The target was a winged helix-turn-helix domain-containing protein.

Target sequence: MDSQSEQILKYLQAGNALTPLEALRKFNCLRLGARIYDLRQQGYVINSLIIKDDISGKRYARYSLVSLN

Starting nanobody (VHH), numbered sequentially along the chain: EVQLLESGGGEVQPGGSLRLSCAASGFTISSYITSWYRQAPGKQREWVSTILPSGRTYYAESVKGRFTISRDNAKNTLYLQMSSLRAEDTAVYYCAKTKTPSSTYFEVDEESLYWGQGTLVTVKP

All structures and effects on binding described here were computed rather than measured.

## Candidate 1: F106L

With F106L, predicted affinity for the target was about maintained. Phe106, in the binder's CDR3, had rested against target Val45, Asn47 and Val66 while pairing its backbone with target Ser48. Leucine kept the pairing and the Val45 contact, suggesting that a smaller hydrophobic side chain could suffice. The starting sequence remained the working design.

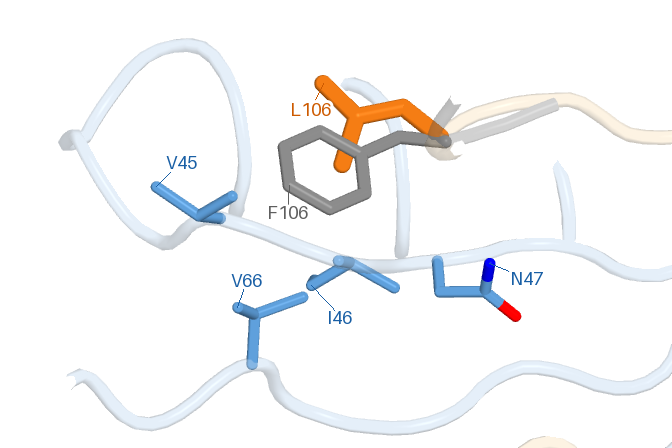
F106L, with the old side chain in gray, the new one in orange, and target Val45, Ile46, Asn47 and Val66 in blue. These views use one predicted model apiece and draw its polar contacts as dashes; the text counts only contacts that most of the models share.

## Candidate 2: D109P

With D109P, the modelled complex seemed more loosely bound. In CDR3, Asp109 had touched target Ile50 and formed a salt bridge with target Arg59, and proline retained only the Ile50 contact. Beyond losing the charge, it may have constrained a stretch where both flanking binder residues hydrogen-bonded to the backbone of a target strand.

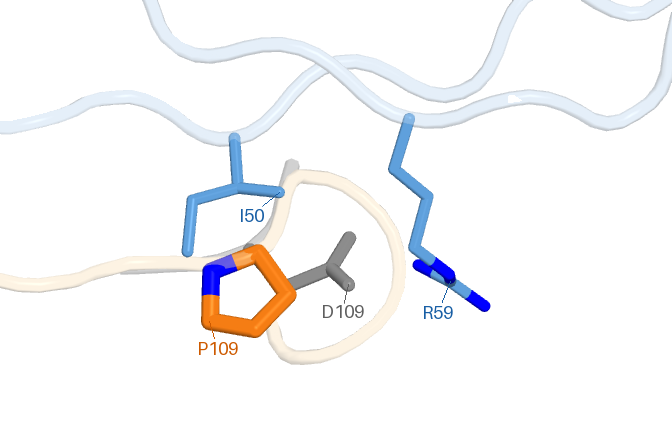
D109P beside target Ile50 and Arg59.

## Candidate 3: E110D

For E110D, binding was expected to decrease relative to the working design. The shorter acid preserved this CDR3 position's backbone bond to target Ile50, adding contact with target Ile51 and a salt bridge to target Arg59. However, the binder's framework residues Gln44 and Arg45 lost their hydrogen bonds to target Arg62, which may have outweighed the local gains.

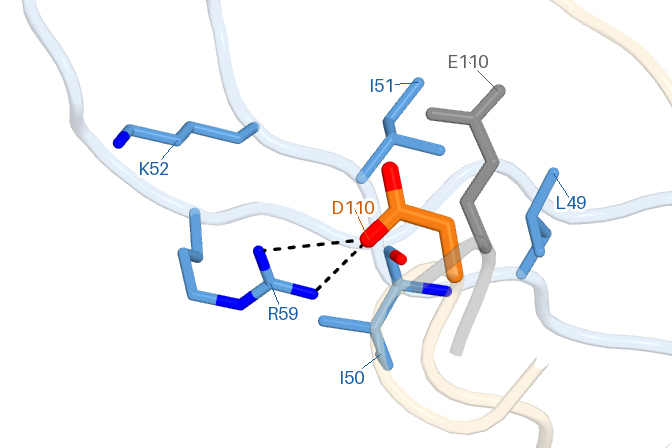
E110D with target Leu49 through Lys52 and Arg59.

## Candidate 4: Y59Q/F106N

Y59Q/F106N made for a worse predicted binder. In CDR2, Gln59 kept the backbone pairing with target Ser67, packed against it and hydrogen-bonded to target Asn69. In CDR3, Asn106 held its backbone bond but lost all of phenylalanine's packing, and the salt bridge from binder Glu107 to target Arg40 disappeared. A small polar group facing two target valines was a plausible cause, though the mutations were not tested separately.

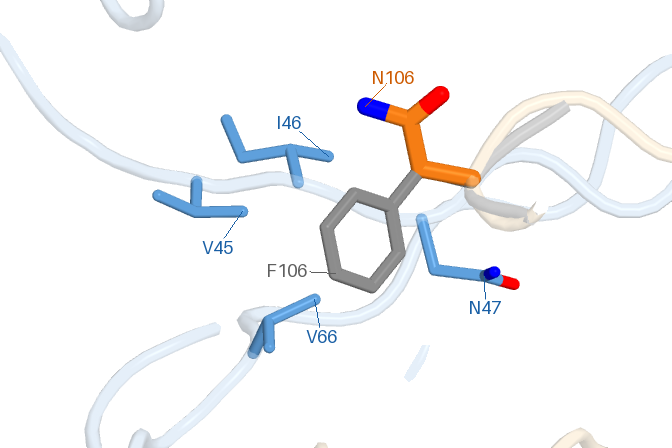
F106N near target Val45, Ile46, Asn47 and Val66.

## Candidate 5: F106H

What F106H did was reduce computed binding. No reliable pose emerged, so the new contacts could not be read. Histidine is aromatic but more polar than phenylalanine or leucine, and perhaps suited target Val45 and Val66 less well.

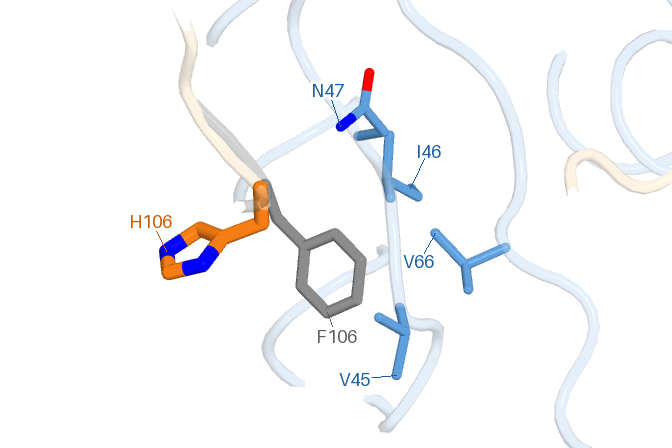
F106H alongside target Val45, Ile46, Asn47 and Val66.

## Candidate 6: Y105W

Y105W was predicted to render the nanobody more potent at binding. Tyr105 in CDR3 had only grazed target Asn47, whereas tryptophan made a backbone hydrogen bond to it and reached target Val66. Neighbouring binder Phe106 gave up its contacts with target Val45 and Val66, so the larger ring seemed to take over part of that hydrophobic patch. This became the working design.

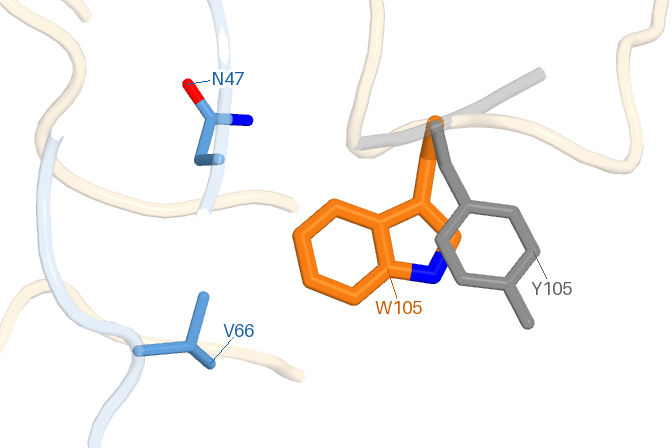
Y105W with target Asn47 and Val66.

## Candidate 7: V108S

With V108S, predicted affinity improved. Valine and serine made the same backbone bonds from CDR3 to target Ser48 and Ile50, and binder Trp105 lost its hydrogen bond to target Asn47, so the contacts did not explain the gain. Ser108 was carried forward alongside Trp105.

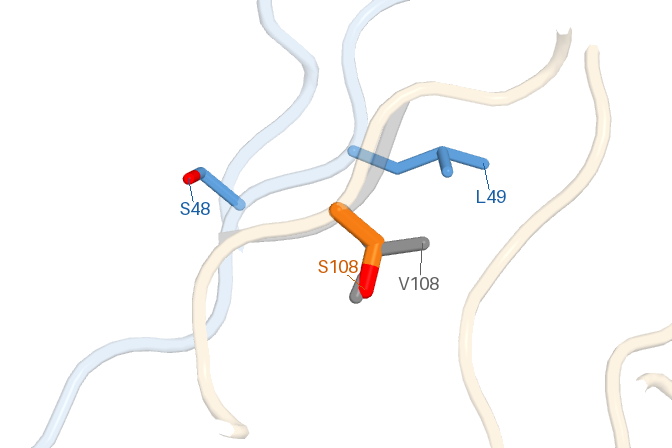
V108S beside target Ser48 and Leu49.

## Candidate 8: E110W

With E110W, the modelled complex seemed far more loosely bound. Glu110 had paired its backbone with target Ile50, but the variant could not be placed with confidence. A bulky indole may have been hard to fit along this strand, although the earlier loss with aspartate suggested that more than bulk mattered here.

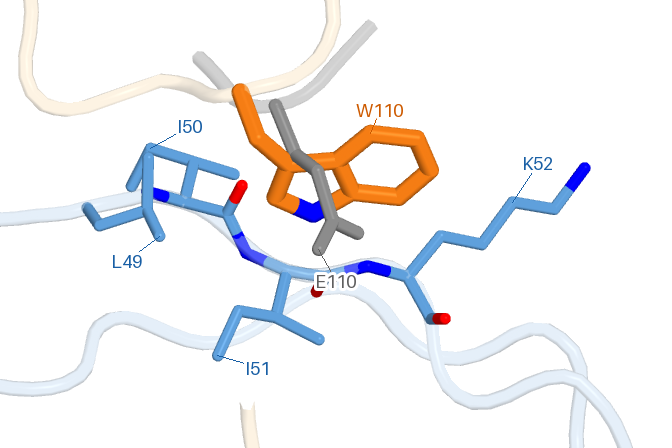
E110W laid onto the earlier design's pose, with target Leu49 through Lys52.

## Candidate 9: T100G

For T100G, binding was expected to stay about level with the working design. Neither threonine nor glycine at this CDR3 position made a persistent contact with the target, consistent with the lack of effect. Thr100 stayed.

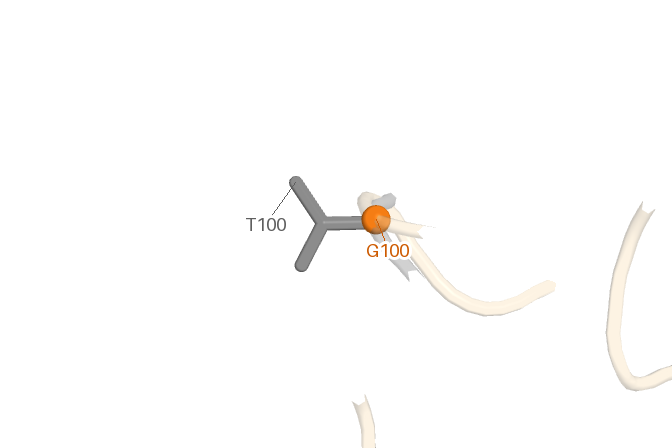
T100G, with no target residue near enough to be drawn.

## Candidate 10: Y59R

Y59R made for an essentially unchanged binder in the prediction. Arginine retained tyrosine's backbone pairing with target Ser67, leaned against that residue and added a hydrogen bond to target Asn69. Such bonds at a chain's end may gain little over bonds to water. The working design was left as it was.

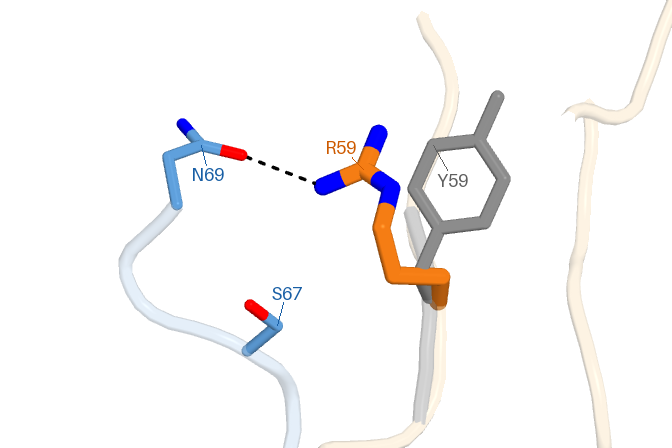
Y59R near target Ser67 and Asn69.

## Candidate 11: Y59R/D109F

What Y59R/D109F did was boost predicted binding. The binder's Arg59 again paired with and touched target Ser67, now without the Asn69 bond. Phe109 kept the contact with target Ile50 and exchanged aspartate's salt bridge for packing against the target's own Arg59. Binder Trp105 regained its bond to target Asn47, while binder Glu107 and Glu110 picked up contacts with target Ser48 and Leu49, respectively.

Since Y59R alone had been neutral, Phe109 was the likelier source of the gain, though it was never tested without Y59R. An aromatic ring can cover an isoleucine while lying along an arginine, which would suit this site. Both mutations entered the working design.

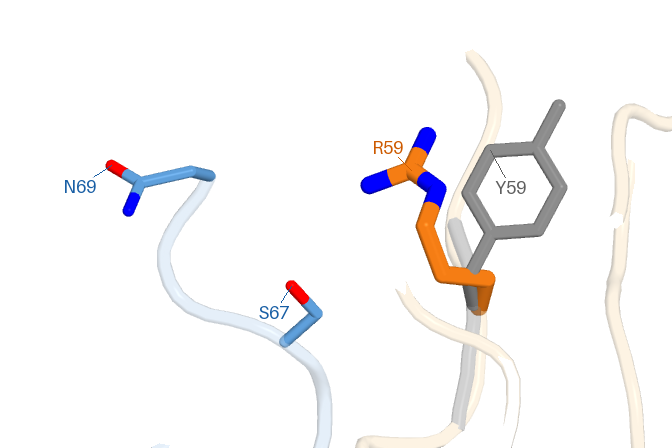
Y59R, from the double mutant, with target Ser67 and Asn69.

## Candidate 12: W105I

W105I left the nanobody about equally potent in computed binding. Trp105 had by now covered target Val45 and Val66 and bonded to Asn47, whereas isoleucine merely brushed Asn47. Binder Phe106 returned to both valines, which may have compensated. Trp105 was retained.

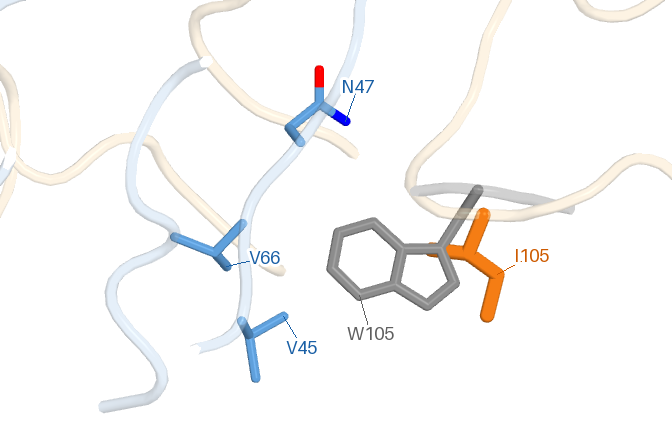
W105I with target Val45, Asn47 and Val66.

## Candidate 13: W105F

With W105F, predicted affinity worsened. Phenylalanine kept the bond to target Asn47 and the contact with target Val66, but ceded Val45 to binder Phe106. The patch therefore remained covered, and the contacts did not clearly explain why this fared worse when isoleucine had not.

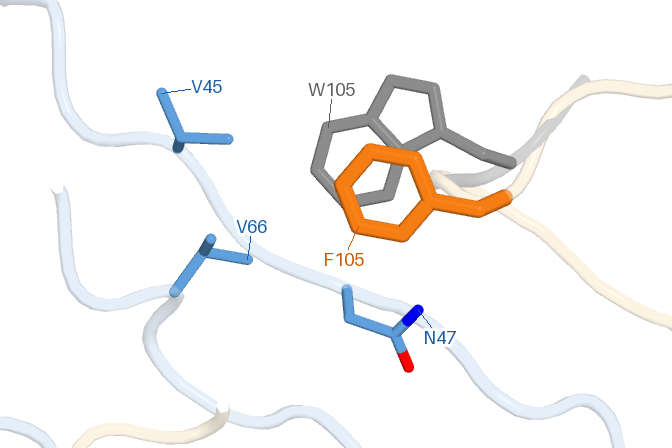
W105F beside target Val45, Asn47 and Val66.

## Candidate 14: Y58K

With Y58K, the complex was predicted to be far more loosely bound. Tyr58 in CDR2 had lain against target Val66, as had binder Trp47 and Trp105. The variant gave no trustworthy pose, but replacing a ring with a flexible, charged chain plausibly disrupted this hydrophobic cluster.

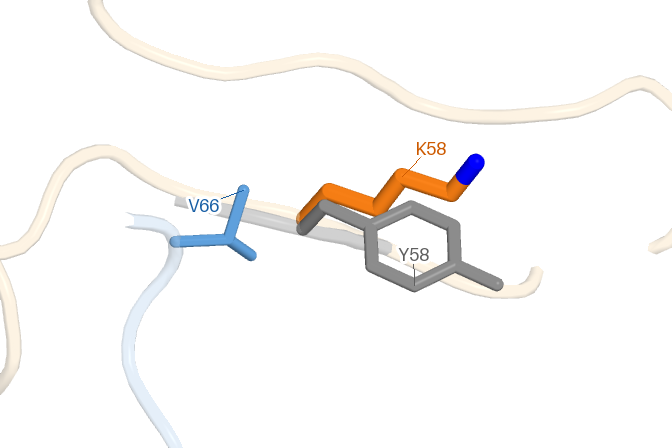
Y58K laid onto the earlier design's pose, with target Val66.

## Candidate 15: R59S/F106Y

For R59S/F106Y, binding was expected to stay roughly level. Binder Ser59 lost arginine's packing against target Ser67 but kept the backbone pairing, and Tyr106, like the phenylalanine before it, only paired with target Ser48. Both positions appeared by then to act mainly through the backbone, though offsetting effects could not be excluded. Neither mutation was kept.

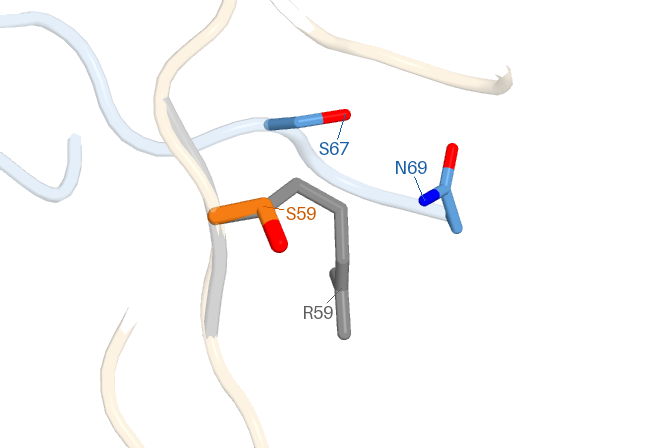
R59S near target Ser67 and Asn69.

## Candidate 16: S108V/E111D

S108V/E111D made for a worse predicted binder. Val108 made the same backbone bonds as serine. Further along CDR3, Asp111 kept the salt bridge to target Arg59 but lost glutamate's contact with target Lys52. Undoing the earlier gain at 108, shortening the acid, or both could have been responsible.

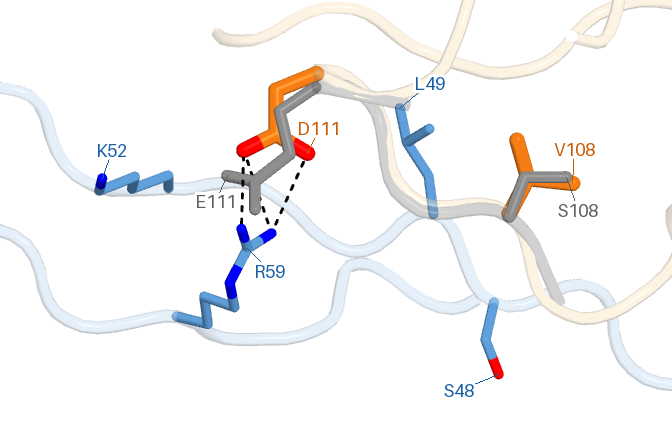
S108V/E111D with target Ser48, Leu49, Lys52 and Arg59.

## The final design

The best design was candidate 11, carrying Y59R/Y105W/V108S/D109F. It was predicted to bind far better than the start, with a confidently modelled interface.

Final sequence: EVQLLESGGGEVQPGGSLRLSCAASGFTISSYITSWYRQAPGKQREWVSTILPSGRTYRAESVKGRFTISRDNAKNTLYLQMSSLRAEDTAVYYCAKTKTPSSTWFESFEESLYWGQGTLVTVKP

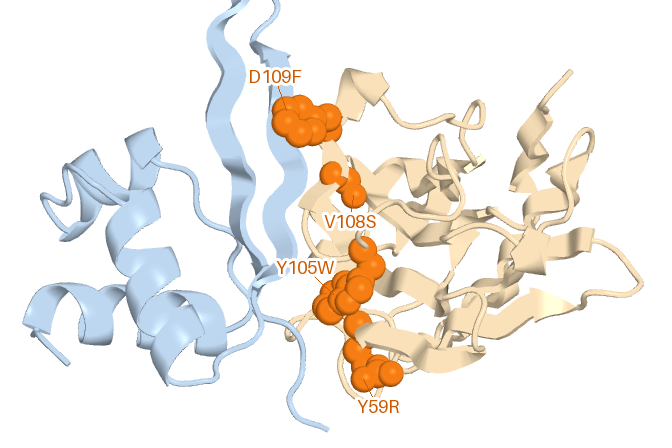
The whole final complex, with the target in pale blue, the binder in pale orange and side chains that differ from the start as orange spheres.

## What this target wants from a binder

The predictions favored a CDR3 that paired its backbone with the target strand at Ser48 and Ile50, through binder positions 106, 108 and 110. Along that stretch they preferred serine over valine at 108 and glutamate at 110. Phenylalanine at 109, introduced together with Y59R, lay against target Ile50 and Arg59, while binder Glu111 supplied the salt bridge to that arginine.

They also favored hydrophobic cover for target Val45 and Val66, provided by binder Trp47, Tyr58 and Trp105. Isoleucine was tolerated at 105 with Phe106 beside it. Binder position 59 paired its backbone with target Ser67 and accepted varied side chains. Framework contacts, including those from Gln44 and Arg45 to target Arg62, completed the interface but were never probed by direct mutation.

The changes to avoid, by these predictions, were above all lysine at 58 and tryptophan at 110, followed by proline at 109, aspartate at 110, phenylalanine at 105, and histidine or possibly asparagine at 106.